Scientist: The target is a bacterial PIN domain ribonuclease of the VapC toxin family: MKKDKVFIDTDVILDLLTEREPHFEAAVELFLQIQDKAILAYTSPVVIANIFYILNRRLDRKKAIQSLIKIKSLVKALNCGDRVIELALSSDFKDFEDSIQYYTALENNINILITRNVKDYKTANITISTPLEYIKSK

The starting design is a 70-residue minibinder: MSEEAKEALNRRIIAFLANILFVDPYATDEDYGHLGEDQRAYHRNRRIVFWISARSLHRFWVALLEEAEQ

The predicted pose of the binder on its target:
Amino acid sequence: MKKDKVFIDTDVILDLLTEREPHFEAAVELFLQIQDKAILAYTSPVVIANIFYILNRRLDRKKAIQSLIKIKSLVKALNCGDRVIELALSSDFKDFEDSIQYYTALENNINILITRNVKDYKTANITISTPLEYIKSK
Amino acid sequence: MSEEAKEALNRRIIAFLANILFVDPYATDEDYGHLGEDQRAYHRNRRIVFWISARSLHRFWVALLEEAEQ
Repeated sequence: MKKDKVFIDTDVILDLLTEREPHFEAAVELFLQIQDKAILAYTSPVVIANIFYILNRRLDRKKAIQSLIKIKSLVKALNCGDRVIELALSSDFKDFEDSIQYYTALENNINILITRNVKDYKTANITISTPLEYIKSK
Repeated sequence: MSEEAKEALNRRIIAFLANILFVDPYATDEDYGHLGEDQRAYHRNRRIVFWISARSLHRFWVALLEEAEQ
């Protein structure tokens, strides 16, 4: 049976790590399926850097690194290079960072992007889903 | 869902959350007795939040499983 490959954005990971309602529970369920290897999960180096920045300011460096080591045991960071930036700069995304996530997924042949903000990806040519929508669709 | 199945789900939830969030849910204030009150309160609050989260997650999963049975 072929497993889904999914791209996970910053806010989904933060919902898990900070226990942030109302999205926390669906994020936990998603990551349990990732831990059980029922789905293959990916992200970008930009997402990792953003999580570090936020956790380091919110908590401290030690906690940020510990959390990211745990996340990296579950989620693989994809290559995100010059072509992704070129595509992002020429796109009409309102949030430049979202364009980087989208094109990182697209250029690495990841056809499902999991996010809290489906509307931010309205020009997408791949499946855009919330964690809850994705879990219920399976 | 049987009570045994509910207990097994709770144990799985607790193990996952303790691991990902770096919280010892079974610790007590005595385990932190060598620390100042601010640090003991920090760890106590982490445990309180952990158990609130675990209960919320258990209810979420029970609801999800019941939907799937229909």

Where do they meet?

Colleague: Two binder helices lie against a mostly helical site. The target offers a hydrophobic patch, including L16, F24, V28, F31 and L32, bordered by acidic E19, E25, E29 and D36 and basic K70 and K136. The structures and effects on binding are a prediction model's presumably sensible guesses, and none is measured.

Scientist: Binder I20, in the first helix, rests against target K70. What does I20E do?

Colleague: The modelled interaction gets far weaker, and the mutant has no reliable placement on the target. Glutamate could in principle pair with lysine, but this spot probably needs a nonpolar group against the lysine's hydrocarbon stem.

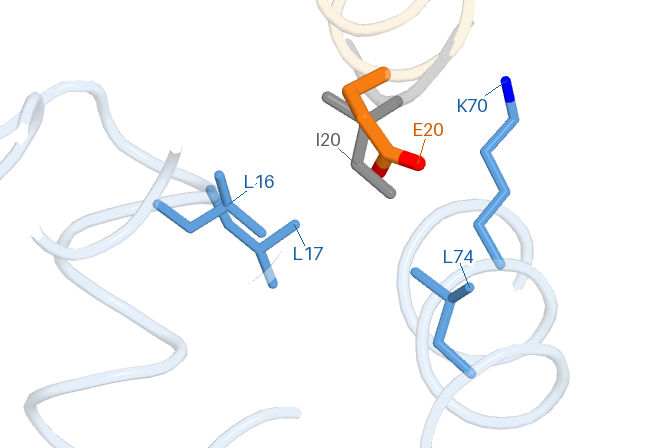
Binder I20E near target L16, L17, K70 and L74, with the old side chain gray, the new one orange and target residues blue. Each close-up shows one of several predicted models, with close polar atoms joined by dashes; only those that persist from model to model count as bonds in the text.

Scientist: What about F16Y+F22S+L64D? Binder F16 sits among target L16, V28, F31, L32 and Q35, loop residue F22 meets target Q66 and K70, and binder L64 grazes target I135.

Colleague: It is a far poorer predicted binder than the start, with no trustworthy pose. All three mutations add polarity, which may spoil hydrophobic packing, but the blame can't be divided.

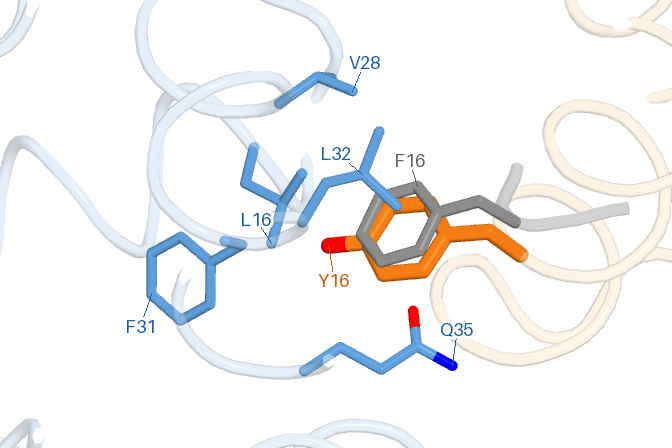
Binder F16Y with target L16, V28, F31, L32 and Q35.

Scientist: And F60V+L64G+E67D, in the second helix? Besides binder L64's light touch on target I135, binder F60 covers target E25, A26 and L132, and binder E67 forms a salt bridge with target K136.

Colleague: Together they are predicted to weaken binding, so the start remains the current lead. The new contacts are uncertain. Shorter side chains may fail to reach their partners, and glycine may loosen the helix.

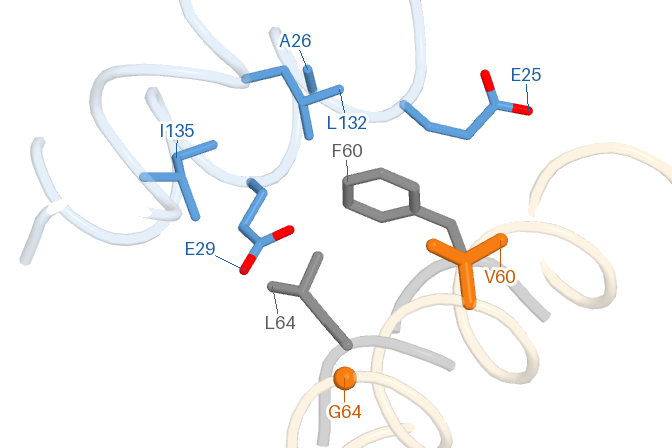
Binder F60V+L64G with target E25, A26, E29, L132 and I135.

Scientist: On that helix, binder W61 touches target E29 and L32 and hydrogen-bonds to the glutamate. How does W61I fare?

Colleague: The modelled interaction gets stronger, making this the current lead. Isoleucine still touches target E29 but gives up the hydrogen bond and L32. Among other shifts, binder I20 reaches target L17 and binder L57 reaches target F24. A smaller side chain may let the helices settle more comfortably.

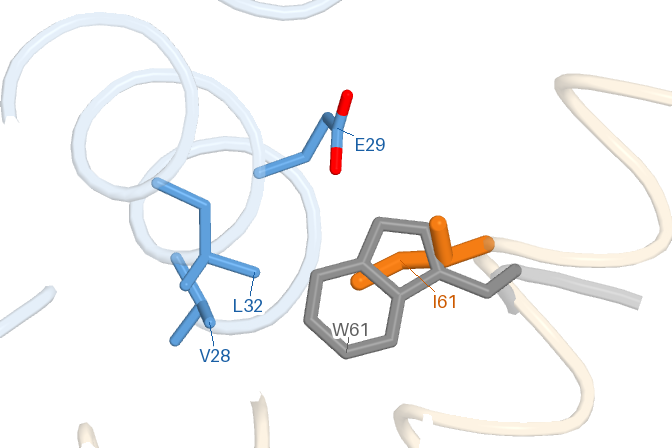
Binder W61I with target V28, E29 and L32.

Scientist: With binder I61 against target E29, what does I61F give?

Colleague: A poorer predicted binder, so isoleucine stays. Phenylalanine contacts target V28, E29 and L32, but binder I20 loses target L17. Both aromatic residues trail isoleucine, suggesting that a bulky ring here compromises the fit elsewhere.

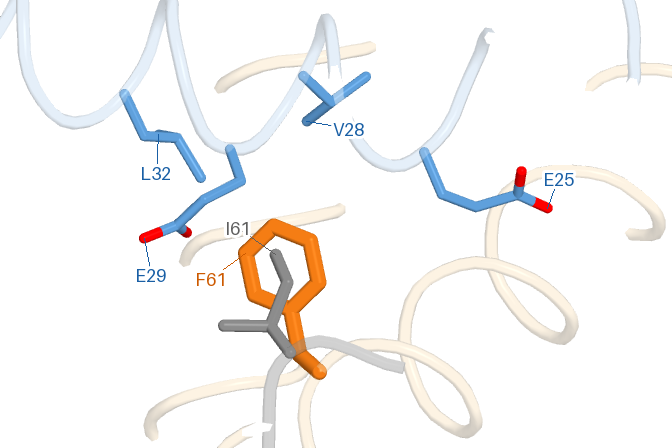
Binder I61F with target E25, V28, E29 and L32.

Scientist: In the first helix, binder R12 makes a salt bridge with target D36. What happens with R12M?

Colleague: It is predicted to weaken binding greatly, leaving no dependable pose. Methionine is long but uncharged, so the lost pairing with the aspartate is the likely cause.

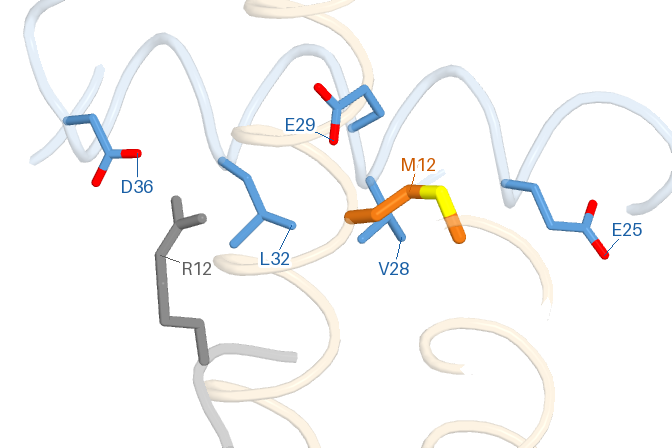
Binder R12M, laid onto the earlier design's pose, with target E25, V28, E29, L32 and D36.

Scientist: Binder F60 now lies against target E25 and A26. What about F60R?

Colleague: The modelled interaction becomes much weaker, and the binder can't be placed with confidence. Despite the nearby glutamate, this position seems to call for nonpolar packing, which a charged arginine supplies poorly.

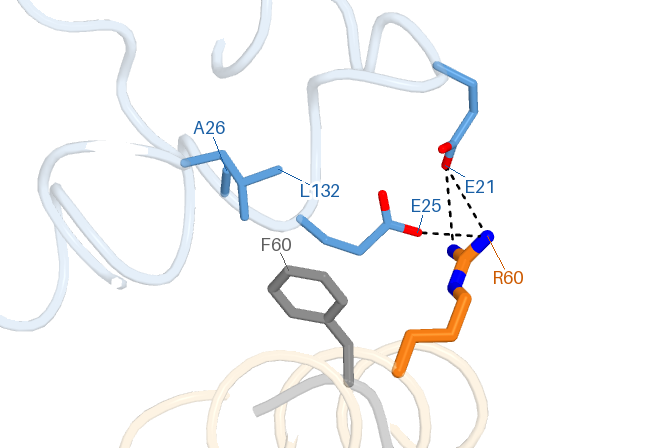
Binder F60R with target E21, E25, A26 and L132.

Scientist: And F16V, where the binder's ring nestles among target L16, V28, F31 and L32?

Colleague: That mutant is a much poorer predicted binder, with its position unresolved. Valine is probably too short to fill the hydrophobic patch, and its branching near the backbone is less suited to a helix.

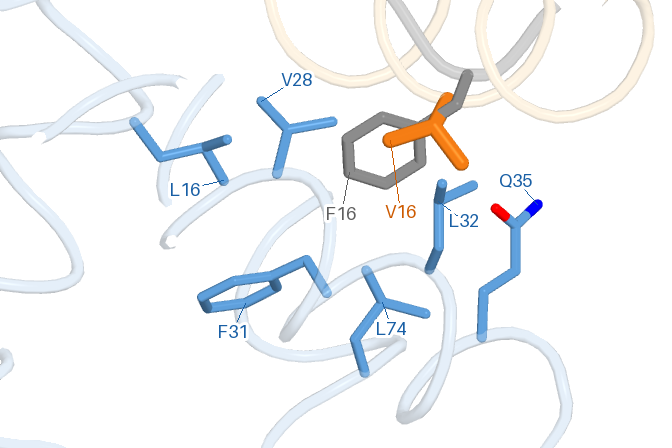
Binder F16V with target L16, V28, F31, L32, Q35 and L74.

Scientist: Take F16L+L21V+I61H. Binder F16 occupies that same patch, binder L21 touches target L17 and E19, and binder I61 meets target E29.

Colleague: The combination is predicted to weaken binding sharply. The new leucine touches target V28, F31, L32 and Q35 but misses target L16, and the valine only brushes target E19 and K70. Histidine hydrogen-bonds to target E29 and the E25 backbone, while binder N19 loses its hold on target K70. The new bonds apparently can't offset a poorer fit along the first helix, though no mutation is isolated.

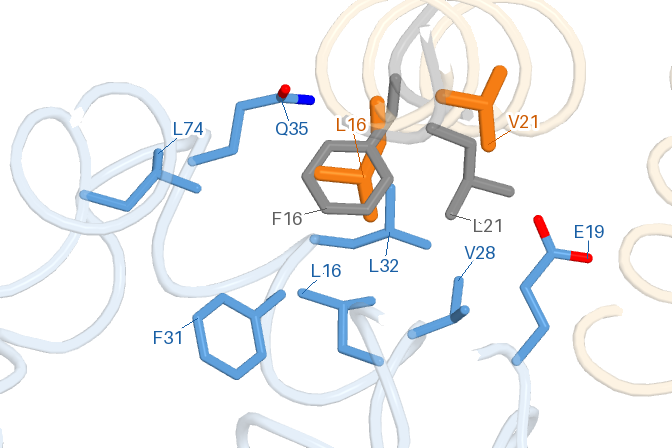
Binder F16L+L21V with target L16, E19, V28, F31, L32 and Q35.

Scientist: The binder's own L17, in the first helix, only skims target F24 and V28. What does L17V do?

Colleague: It gives a better predicted binder and joins W61I in the current lead. Valine settles against target V28, as does binder I61, while binder F16 trades target V28 for L74. The shorter side chain may give its neighbours room to repack.

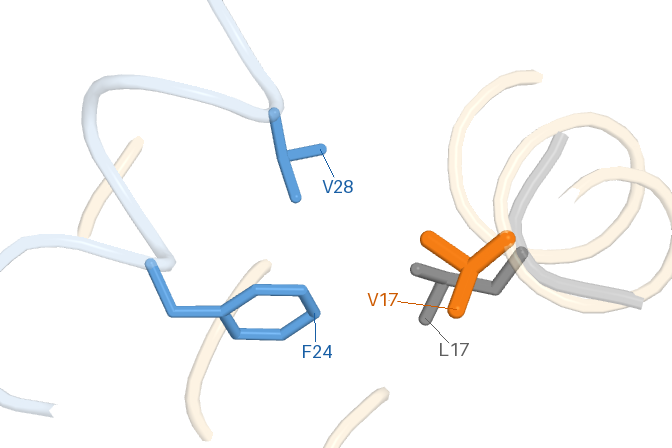
Binder L17V with target F24 and V28.

Scientist: In the second helix, binder L57 contacts target F24, E25 and V28. How about L57A?

Colleague: The modelled interaction gets far stronger, and the mutation is carried forward. Alanine keeps only target V28, but binder V17 gains target F24 and binder S53 hydrogen-bonds to target E19. Leucine may crowd this spot, whereas alanine is small and favors a helix. The contacts alone don't explain so large a gain.

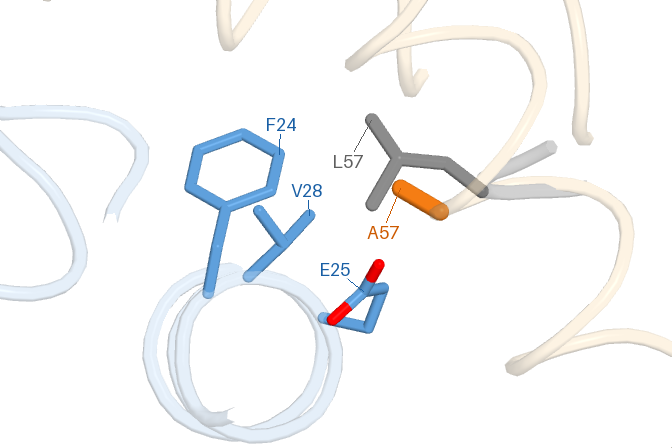
Binder L57A with target F24, E25 and V28.

Scientist: What of L21G, at the end of the first helix, where the leucine leans on target L17 and E19?

Colleague: Binding is predicted to weaken, so leucine stays. Glycine makes no lasting contact, and binder I20 slips off target K70. Lost packing and a more flexible backbone could both contribute.

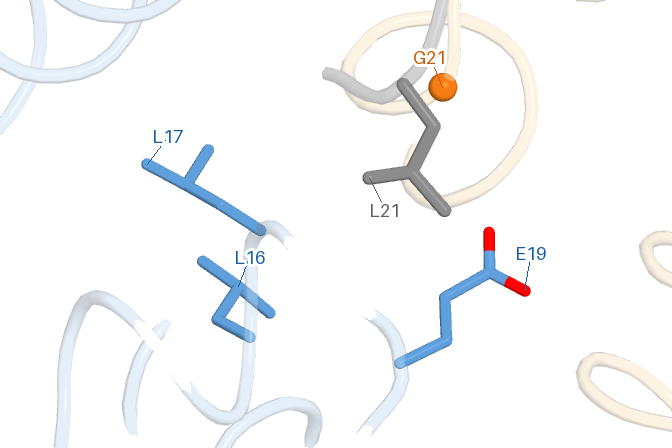
Binder L21G with target L16, L17 and E19.

Scientist: Consider V17L+F22D+L65R. Binder V17 touches target F24 and V28, binder F22 lies along target Q66 and K70, and binder L65, in the second helix, has no consistent partner.

Colleague: This is a better predicted binder and becomes the current lead. Binder D22 forms a salt bridge with target K70, and binder R65 forms one with target E29. The restored leucine touches target F24, and binder R12 adds hydrogen bonds to target Q35 and the L32 backbone. Matching the charges around the patch plausibly helps, but no single mutation can take the credit.

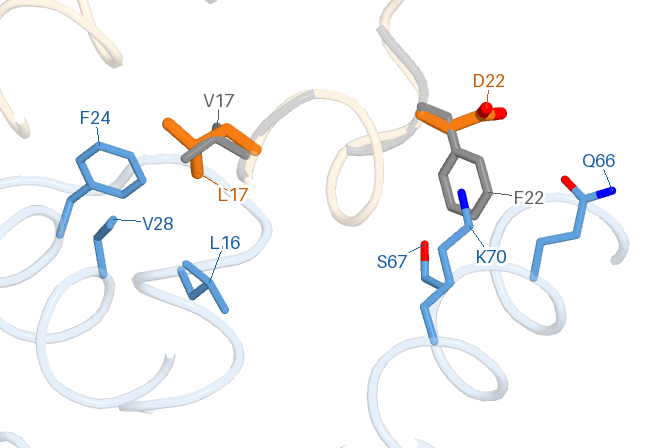
Binder V17L+F22D with target F24, V28, Q66, S67 and K70.

Scientist: In this lead, binder F60 covers target E25, A26 and L132. What does F60L do?

Colleague: Predicted binding is about the same, and the current lead keeps phenylalanine. Leucine holds target E25 and A26 without L132, and binder L64 loses target I135. A sizeable nonpolar side chain seems sufficient, even without a ring.

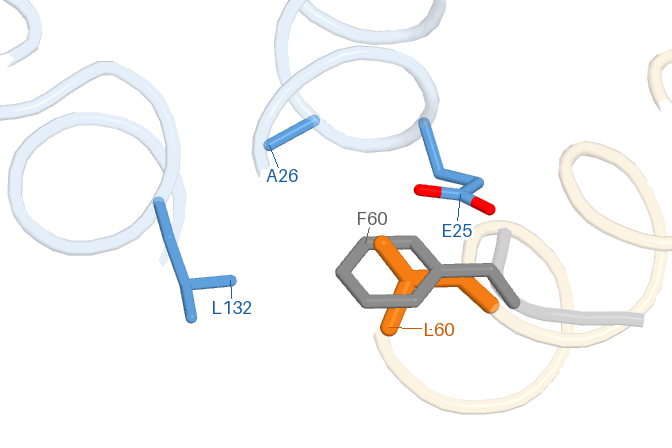
Binder F60L with target E25, A26 and L132.

Scientist: And R12K+H43F+R65K? Binder R12 engages target L32, Q35 and D36, binder H43 has no regular target contact, and binder R65 pairs with target E29.

Colleague: The modelled interaction hardly changes, so none is adopted. Binder K12 keeps the salt bridge to target D36, binder F43 finds no steady partner, and binder K65 only grazes target E29. The bridge at 65 may be dispensable, although the mutations could offset each other.

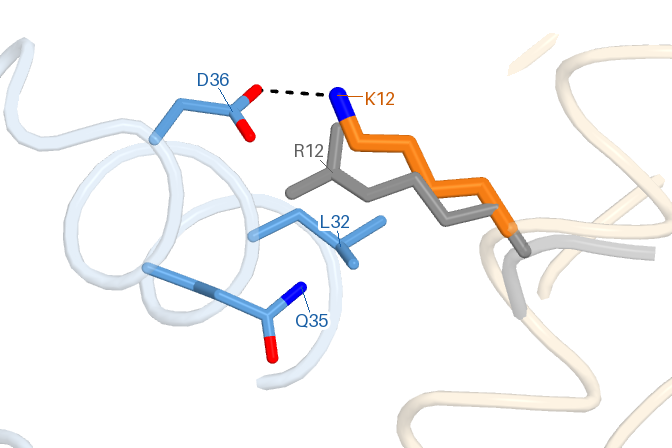
Binder R12K, from R12K+H43F+R65K, with target L32, Q35 and D36.

Scientist: What about R12K alone, given the arginine's hydrogen bonds to target L32 and Q35 and its bridge to D36?

Colleague: It is about as good a predicted binder as the current lead, which stands. Lysine loses those hydrogen bonds but touches target L32 and pairs with D36. Set beside R12M, this suggests that the positive charge is what matters.

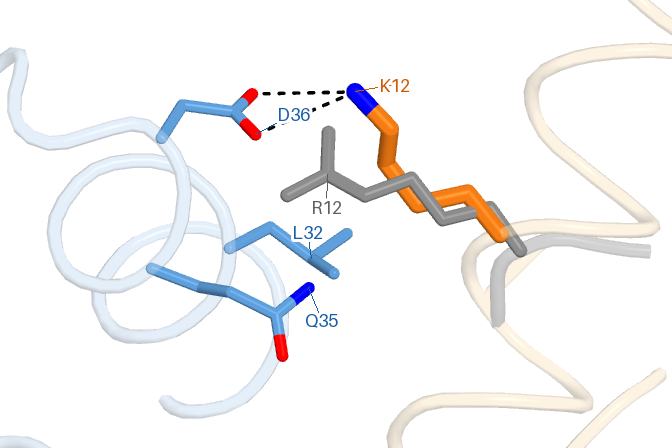
Binder R12K with target L32, Q35 and D36.

Scientist: Which design comes out best overall?

Colleague: The one carrying F22D+L57A+W61I+L65R, with position 17 back to leucine. It is a far better predicted binder than the start, with a confidently modelled interface. Its sequence is: MSEEAKEALNRRIIAFLANILDVDPYATDEDYGHLGEDQRAYHRNRRIVFWISARSAHRFIVALREEAEQ

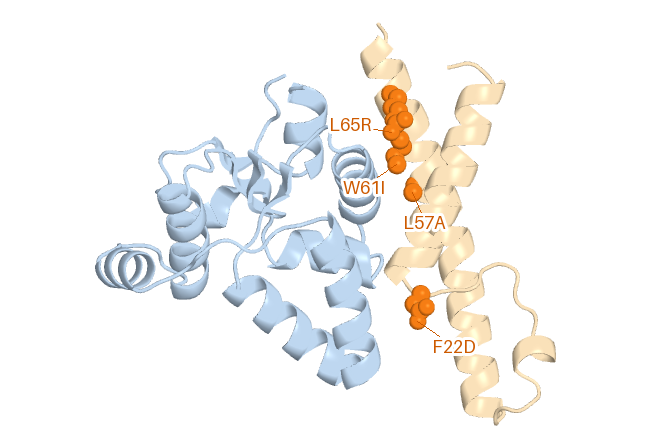
The whole final complex, with the target pale blue, the binder pale orange and side chains that differ from the start as orange spheres.

Scientist: So what does this target want from a binder?

Colleague: On the binder's first helix, the predictions favor arginine or lysine at 12 facing target D36, phenylalanine at 16 against target L16, F31 and L32, isoleucine at 20 beside target K70 and I71, and leucine at 21 against target L17 and E19. On the second, they favor alanine at 57 and isoleucine at 61 over target V28, and phenylalanine or leucine at 60 against target E25 and A26.

Around that core, the best model has binder S53 and S56 hydrogen-bonding to target E19 and E25, and binder D22, R65 and E67 pairing with target K70, E29 and K136, though their separate worth is unknown. The predictions argue against losing the charge at 12, shrinking 16 or 21, putting glutamate at 20 or arginine at 60 just because an opposite charge is near, and adding bulk at 57 or 61.